# Reading a nanobody interface on an LSM domain protein, swap by swap

The target, an LSM domain protein from Eubacteriales: MVNIWDFANSSIVKLRTIEGNEYKGKVVCVDDAEEDEEVTEDSITIDVKGKYIGFNQSEIEIIEEVK

The starting nanobody (VHH): QVQLVESGGGLVQPGGSLRLSCAASGSFSSADLMGWYRQAPGKQRELVAHITSRGKTNYADSVKGRFTISRDNAKNTVYLQMNSLKPEDTAVYYCNEMPRAGGGVLYIIDLNGDSWGQGTQVTVSS

Folding the sequences together gives this model.
């Protein structure tokens, strides 16, 4: 399992979901889960060409920093 | 669908304070993620802060320690308290919700889309 908190200070990441979809974008934030929230696990938000896209940690197969 | 109206902006000297309000015309889910964004001239709209229904906050590094986001779910209102304002904080400030998405992603918000209100202008200059 990847640990998205390792990328909280990264500029740009490349991300592949467990469904095989790939995204590349600038890290906006990483959030921890809250018990009564609709978001039940930690998540990462990236900026993909002007769209903020959020991913639960369990949906991420591969994430890596792009230098 | 909720409609959001921003208010509270103005002209302030460096080091000053302002409090922005974001009033919803309808109700929103207590679980909705709410955020403040800003757009300076010639720049893309960017996230400033967001807040969960339980009050958990996250801030952009450039405003951390100076800005405080809060929400009052009973009033359907989100606030941004801005202290120690700097000229680089000059921008139009917007609020928006982060709507749920499907298909293996948690949510998507289009920074350049049509879902944004008029915003409220904040100008920090001497």
């Amino acid at each position: 399992m990847v640990n998205i908190w390792d990328f909280a200070n990264s500029s740009i990441v490349k991300l592949r979901t467990i469904e095989g979809n790939e995204y590349k974008g600038k890290v906006v934030c990483v959030d921890d889960a809250e018990e009564d929230e609709e978001v039940t696990e930690d998540s990462i938000t990236i900026d993909v060409k002007g769209k903020y896209i959020g991913f639960n940690q369990s949906e991420i197969e591969i994430i890596e920093e792009v230098k | 669908q909720v409609q959001l109206v921003e208010s509270g902006g103005g002209l302030v000297q460096p080091g000053g304070s302002l409090r922005l309000s974001c009033a919803a015309s309808g109700s929103f889910s207590s679980a909705d993620l709410m955020g403040w964004y800003r757009q300076a001239p010639g720049k893309q709209r960017e996230l400033v802060a967001h807040i969960t229904s339980r009050g958990k906050t996250n801030y952009a590094d450039s405003v951390k320690g100076r800005f405080t986001i809060s929400r009052d779910n009973a009033k359907n209102t989100v606030y941004l308290q801005m202290n120690s304002l700097k000229p680089e904080d000059t921008a139009v400030y917007y609020c928006n919700e982060m709507p749920r998405a499907g298909g293996g992603v948690l949510y998507i918000i289009d920074l350049n889309g049509d879902s944004w209100g008029q915003g409220t202008q904040v100008t920090v200059s001497s």

The site had two main parts. In the starting model, the binder's CDR3 ran alongside target residues Gly50 to Phe55 and made backbone hydrogen bonds with that stretch, while framework residues Tyr37 and Leu47 leaned against target Tyr52. CDR2 faced an acidic patch formed by target Asp31, Asp32, Glu34 and Asp36.

All structures and binding outcomes here were computed rather than measured. Residues are numbered sequentially along each chain, not by an antibody scheme. Each mutant was built from and compared with the incumbent, the best design up to that point.

## The acidic patch and the CDR3 strand

Leu33Lys/Thr52Ser was predicted to boost binding. In CDR1, Leu33 had made no lasting contact, whereas lysine formed a salt bridge with target Asp31. In CDR2, Thr52 had only grazed target Glu34, and serine hydrogen-bonded to it. A positive charge and a hydroxyl both suit a surface rich in carboxylates, although their contributions were not separated here. Binder Ile109 lost its packing against target Tyr52, but the mutant became the incumbent.

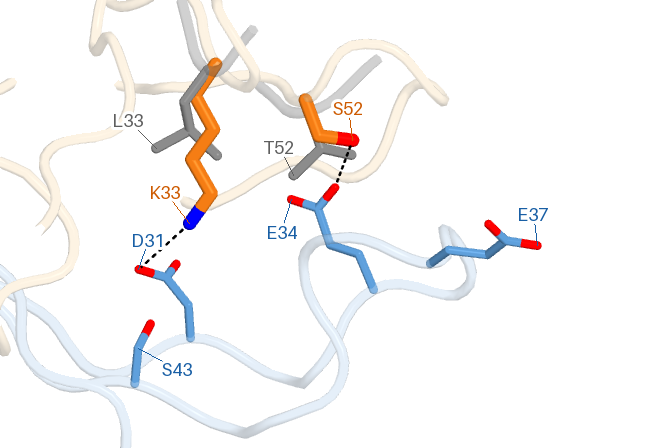
Leu33Lys and Thr52Ser near target Asp31, Glu34, Glu37 and Ser43, with old side chains in gray, new ones in orange and target residues in blue. Dashes in these pictures mark polar contacts in a single prediction; the text counts only contacts that most of the models share.

Lys56His/Leu106Asn left predicted binding about level, so the incumbent stayed. In CDR2, Lys56 had formed a salt bridge with target Asp32 and rested against Glu34; histidine lay against target Glu35 instead. In CDR3, asparagine lost leucine's hold on target Gly54 and Asn56. The pose shifted, and binder Tyr107 lost its hydrogen bonds too. New contacts, from binder Arg54 to target Glu37 and binder Pro99 to target Tyr52, may have compensated.

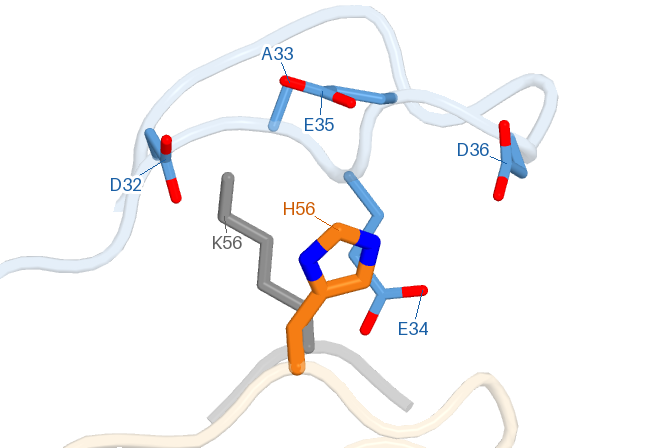
Lys56His beside target residues Asp32 through Asp36.

Ile108Val, in CDR3, was predicted to be tolerated, with no gain to carry forward. Isoleucine had touched target Lys51 and Ile53, while valine, shorter by a carbon, kept only Ile53. The extra reach apparently mattered little.

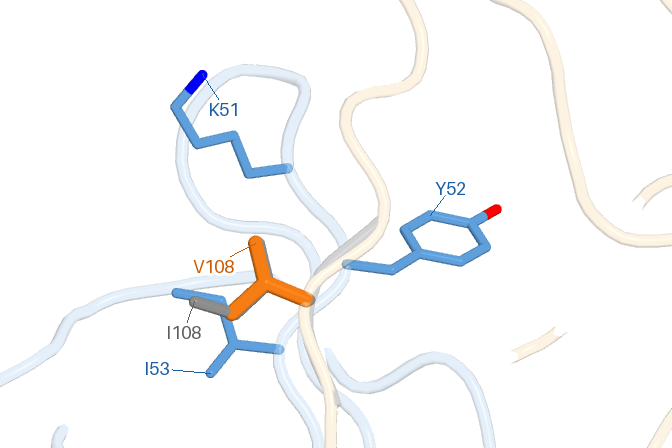
Ile108Val with target Lys51, Tyr52 and Ile53.

With Ser52Ala, the modelled interface held steady, and serine was retained. Removing the hydroxyl cost the hydrogen bond to target Glu34 and left a faint contact with target Asp36, while binder Ala31 settled against target Glu38. This suggests that the serine's hydrogen bond was dispensable or easily replaced.

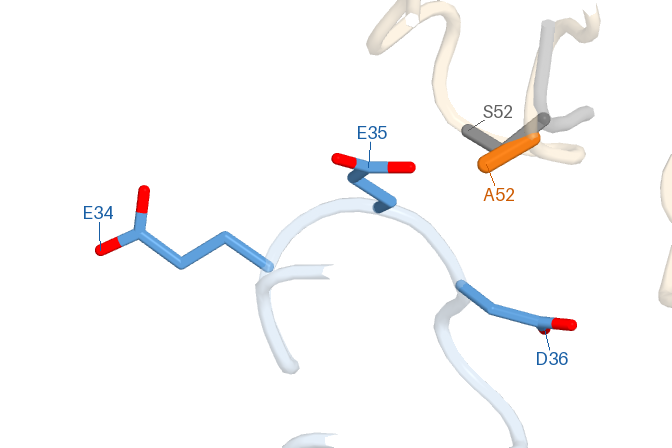
Ser52Ala near target Glu34, Glu35 and Asp36.

Phe28Ile made no appreciable difference to predicted binding and was not kept. Neither side chain at this CDR1 position engaged the target consistently, which fits a neutral exchange of hydrophobic residues away from the interface.

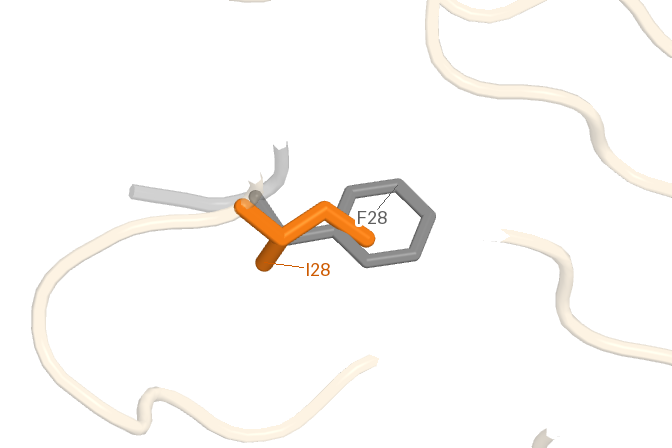
Phe28Ile, with no target residue close enough to be drawn.

## CDR2 around target Asp31

His50Glu/Lys56Ser was predicted to be severely damaging and was dropped. His50 had hydrogen-bonded to target Asp31, and Lys56 had paired with target Asp32. The mutant could not be placed reliably on the target, so its contacts are unknown. Electrostatics is a plausible cause, since the swaps added a negative charge and removed a positive one opposite an acidic patch. Lys56 had been replaced earlier without a net penalty, which casts suspicion on Glu50 without isolating it.

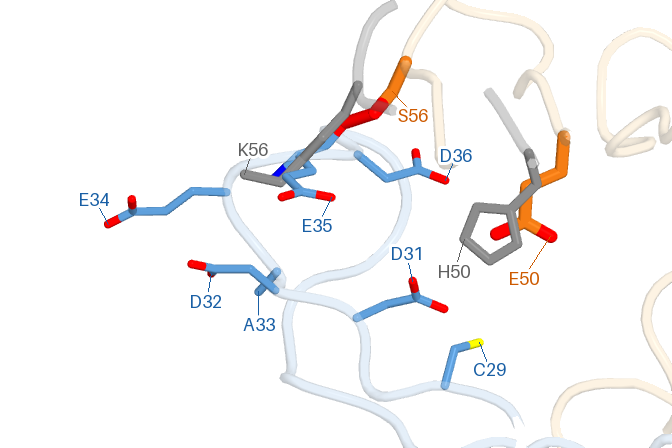
His50Glu and Lys56Ser with target Cys29 and Asp31 through Asp36.

His50Ile was predicted to diminish binding, so histidine stayed. The hydrogen bond to target Asp31 gave way to a glancing contact with target Cys29, and framework Gln44 lost its hydrogen bond to target Asp47. An isoleucine side chain has nothing to donate to a carboxylate, and ordinarily neither does a glutamate. Both results therefore fit a preference for a hydrogen-bond donor at binder position 50.

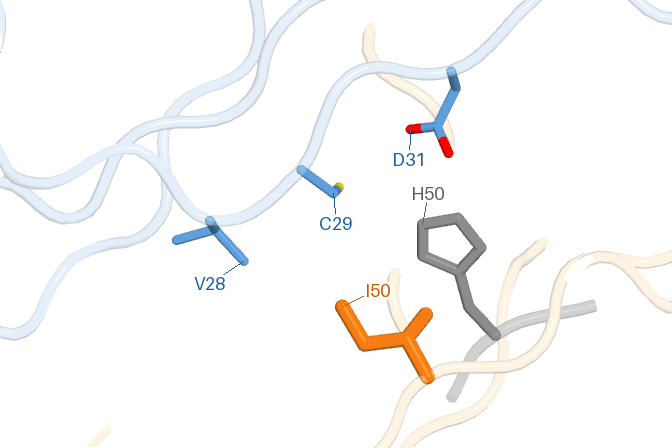
His50Ile next to target Val28, Cys29 and Asp31.

## CDR3 backbone pairing and the neighbouring loops

The modelled interface deteriorated with Ser53Arg/Arg54His/Gly104Ile/Ile109Ser, and none of the swaps was kept. Locally, CDR2 gained: Arg53 made a salt bridge to target Asp36 where serine had been idle, and His54 added a hydrogen bond to the contact that Arg54 had made with the same aspartate.

In CDR3, however, Ile104 lost glycine's light contacts with target Glu19, Phe55 and Glu59, and Ser109 lacked isoleucine's backbone hydrogen bond to target Tyr52. The pose moved, separating binder Leu106 from target Gly54 and binder Val105 from target Phe55. Isoleucine favors an extended strand more than serine does, so weakened strand pairing may have outweighed the CDR2 gains, though no single swap can be blamed.

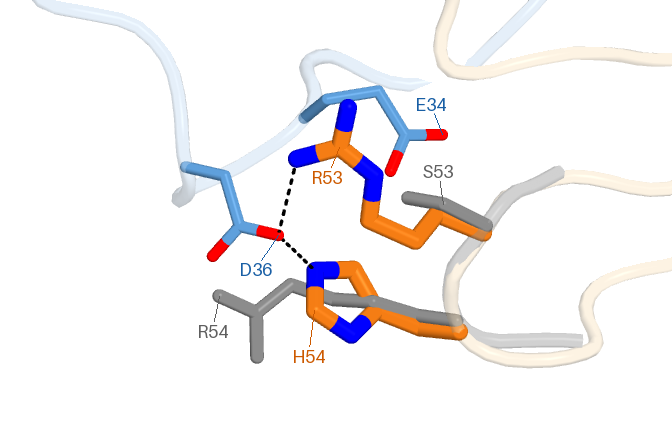
Ser53Arg and Arg54His near target Glu34 and Asp36, with the old binder laid onto the new pose.

Arg100Phe/Asp110Met, both in CDR3, was predicted to be damaging and was set aside. Arg100 had only skimmed target Glu38, and phenylalanine made similarly slight contact with target Glu38 and Val39. Methionine lay against target Lys51 but, being uncharged, could not reproduce the salt bridge that Asp110 had made there. The binder shifted: its His50 and Pro99 gained packing, but Val105 left target Ile53 and Phe55, and Leu106 lost its backbone bond to target Gly54. The charge pair may have helped to keep CDR3 aligned.

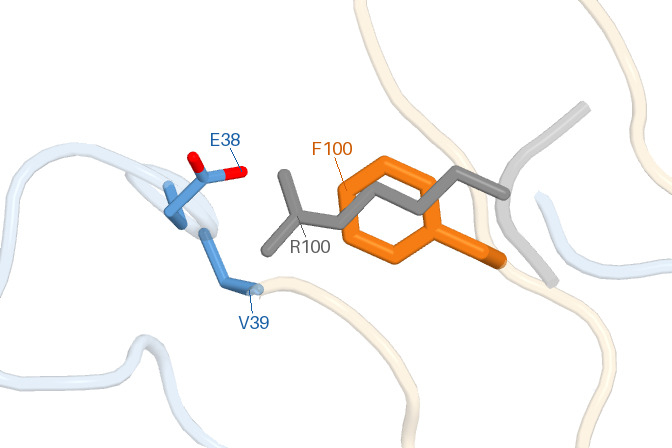
Arg100Phe near target Glu38 and Val39, with the old binder superimposed on the new pose.

For Ser52Arg/Arg100Thr/Leu106Tyr/Leu111His, the prediction was diminished binding, and the incumbent stood. Arg52 went beyond serine's hydrogen bond, forming salt bridges with target Asp32 and Glu34. Thr100 remained as marginal as arginine had been, and His111 preserved leucine's contacts with target Gly50 and Tyr52, including the backbone bond to Gly50.

Tyr106, by contrast, lost leucine's backbone bond to target Gly54 and had no stable partner. In the altered pose, binder Leu47 also stopped packing against target Tyr52 and binder Val105 against target Ile53, although other contacts appeared. Again, extra salt bridges from CDR2 seemed unable to make up for a disturbed CDR3.

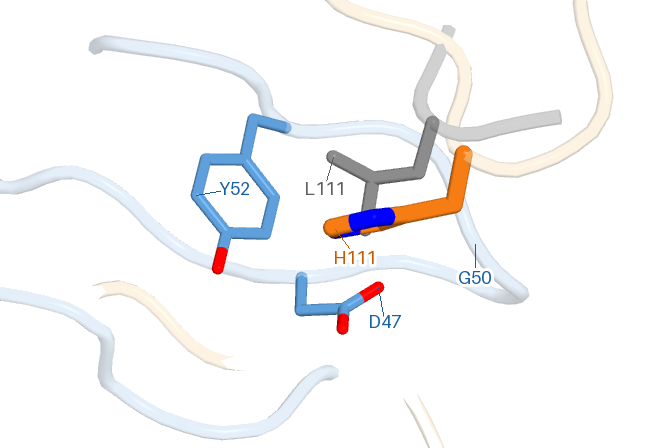
Leu111His with target Asp47, Gly50 and Tyr52.

## Side chains along CDR3 and CDR1

Ala31Leu/Gly104Ser/Val105Ile/Ile109Val was predicted to be advantageous and became the incumbent. Where Gly104 had merely brushed the surface, serine fitted against target Thr17 and Glu59 and hydrogen-bonded to target Glu19. Ile105 kept valine's contacts with target Ile53 and Phe55 and also reached Tyr23, covering more of that hydrophobic patch.

Val109, beta-branched like isoleucine, maintained the backbone bond to target Tyr52, and Leu31 in CDR1 gained only a fleeting contact with target Glu38. The contacts make positions 104 and 105 the likeliest contributors, but the swaps were tested only as a group.

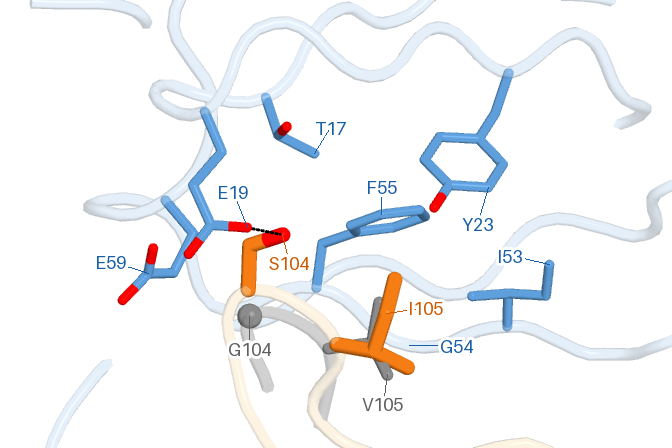
Gly104Ser and Val105Ile among target Thr17, Glu19, Tyr23, Ile53, Phe55 and Glu59.

Phe28Ile/Ile108Val was predicted to be tolerated without benefit and was not adopted. Binder position 28 still had no steady partner. Valine loosened the contact that Ile108 had made with target Ile53, while binder Arg54 and Lys56 gained packing against target Glu37 and Asp32, respectively. Both swaps had also been neutral separately.

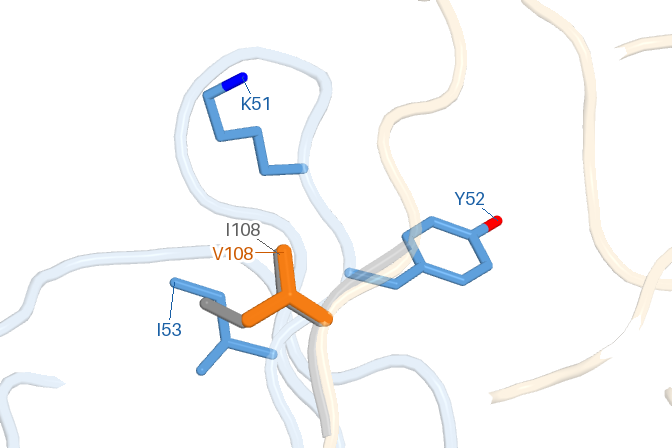
The Ile108Val swap of the double mutant, with target Lys51, Tyr52 and Ile53.

Ile108Val alone, on this newer incumbent, left the modelled interface about as good as before, and isoleucine was retained. Firm contact with target Ile53 became light contact with target Lys51, Tyr52 and Ile53, and binder Lys56 no longer rested against target Glu34. Position 108 seemed to accept either branched side chain.

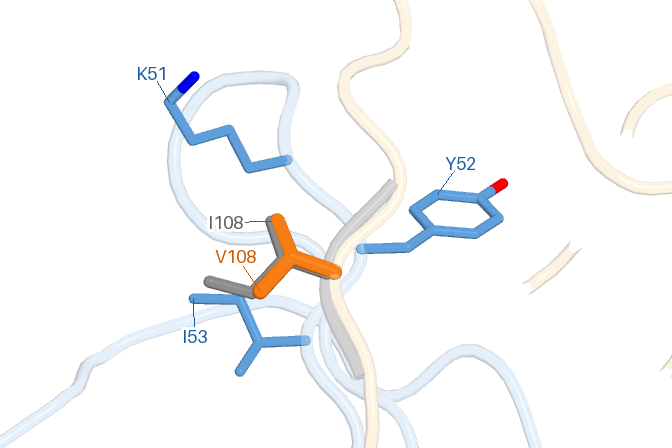
Ile108Val as a single swap beside target Lys51, Tyr52 and Ile53.

Met98Phe improved the modelled interface and was carried forward. Neither residue at this position near the base of CDR3 made sustained contact with the target, and the only contact gained was between binder Ile108 and target Lys51. Since losing that contact had earlier made little difference, the contacts do not explain the result. The more rigid aromatic side chain might have supported the loop's shape, but that is conjecture.

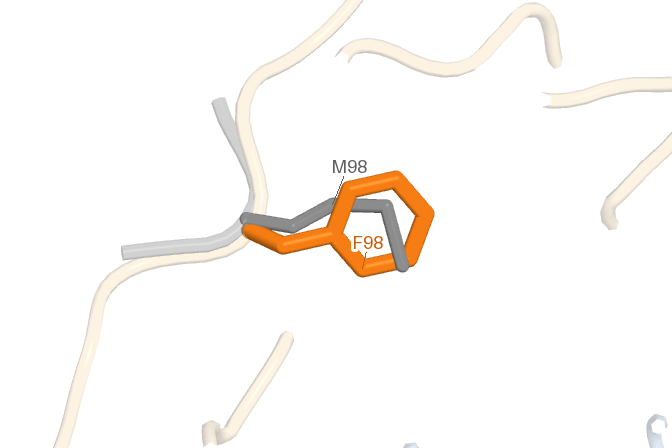
Met98Phe, with no target residue near enough to be shown.

Ser104Gly/Leu106Val was predicted to diminish binding sharply and was discarded. Val106 preserved leucine's backbone bond to target Gly54 and its packing there and at Asn56, even adding target Phe55. Glycine, having no side chain, gave up serine's hydrogen bond to target Glu19 and its close fit against Thr17 and Glu59. Binder Ile105 also lost target Tyr23, and binder Ile108 lost target Lys51. With position 106 still engaged, removal of the serine was the more likely cause.

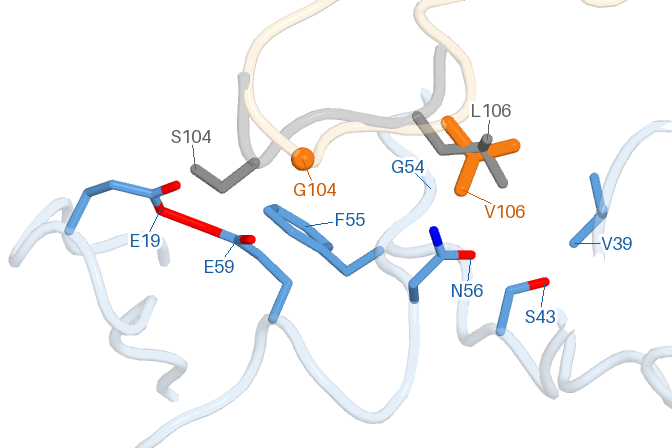
Ser104Gly and Leu106Val with target Glu19, Gly54, Phe55, Asn56 and Glu59.

With Arg54Val/Asn58Asp/Ser104Gly/Leu106Met, the modelled interface deteriorated greatly, and the incumbent remained. Val54, like arginine, stayed at the fringe of the acidic patch, but without a positive charge. Asn58 in CDR2 had hydrogen-bonded to target Asp31 and the backbone of target Val30; aspartate instead set a negative charge close to Asp31.

Met106 kept the backbone bond to target Gly54 and exchanged contact with target Asn56 for Val39. Gly104 again lacked the hydrogen bond to target Glu19, and binder Ile105 again lost target Tyr23. Charge repulsion and the missing serine could both have contributed, in unknown shares.

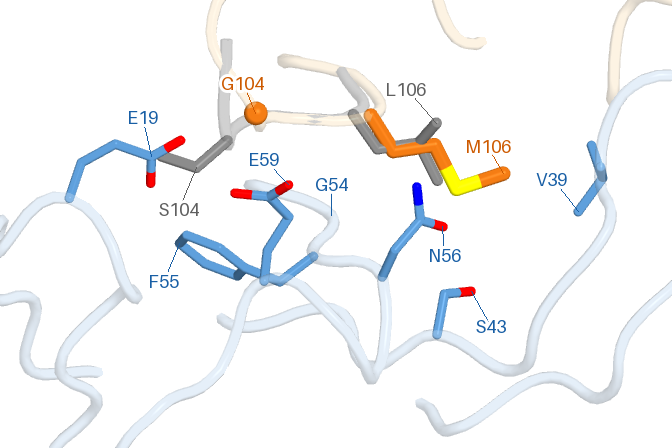
Ser104Gly and Leu106Met with target Glu19, Val39, Gly54, Asn56 and Glu59.

## The whole interface

The best design overall: QVQLVESGGGLVQPGGSLRLSCAASGSFSSLDKMGWYRQAPGKQRELVAHISSRGKTNYADSVKGRFTISRDNAKNTVYLQMNSLKPEDTAVYYCNEFPRAGGSILYIVDLNGDSWGQGTQVTVSS

It carried Ala31Leu/Leu33Lys/Thr52Ser/Met98Phe/Gly104Ser/Val105Ile/Ile109Val and was predicted to bind far better than the starting nanobody, with moderate confidence in the modelled interface. The contacts first made by binder Lys33 and Ser52 were not among the steady ones in this final model.

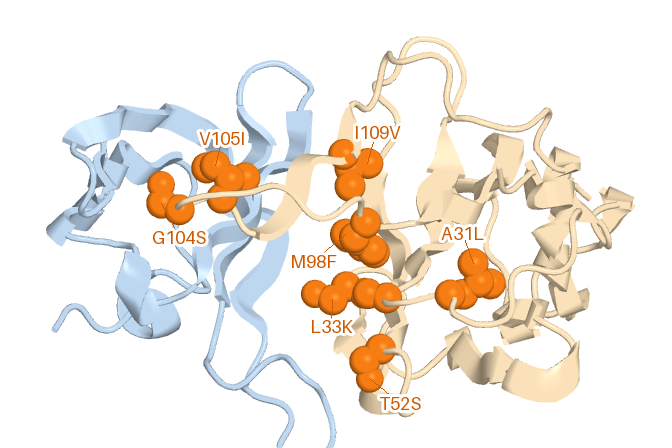
The final complex, with the target in pale blue, the binder in pale orange and side chains that differ from the start as orange spheres.

The predictions favor a CDR3 that pairs backbone to backbone with the target, through binder Leu106 and Tyr107 at target Gly54, binder Val109 at target Tyr52, and binder Leu111 at target Gly50. Around that pairing, they favor a small hydrogen-bond donor at binder position 104 for target Glu19, a branched hydrophobic residue at 105 for target Tyr23, Ile53 and Phe55, and an acid at 110 for target Lys51, although these preferences come from combined swaps. Isoleucine or valine suited binder positions 108 and 109, and phenylalanine was preferred to methionine at 98. Framework Tyr37 and Leu47 covered target Tyr52 but were never varied.

At the acidic patch, the predictions favor donors facing target Asp31, namely binder His50 and, less certainly, Asn58. They argue against acidic residues at those positions, against returning position 104 to glycine, and against gaining CDR2 salt bridges in combinations that pull CDR3 away from the target strand.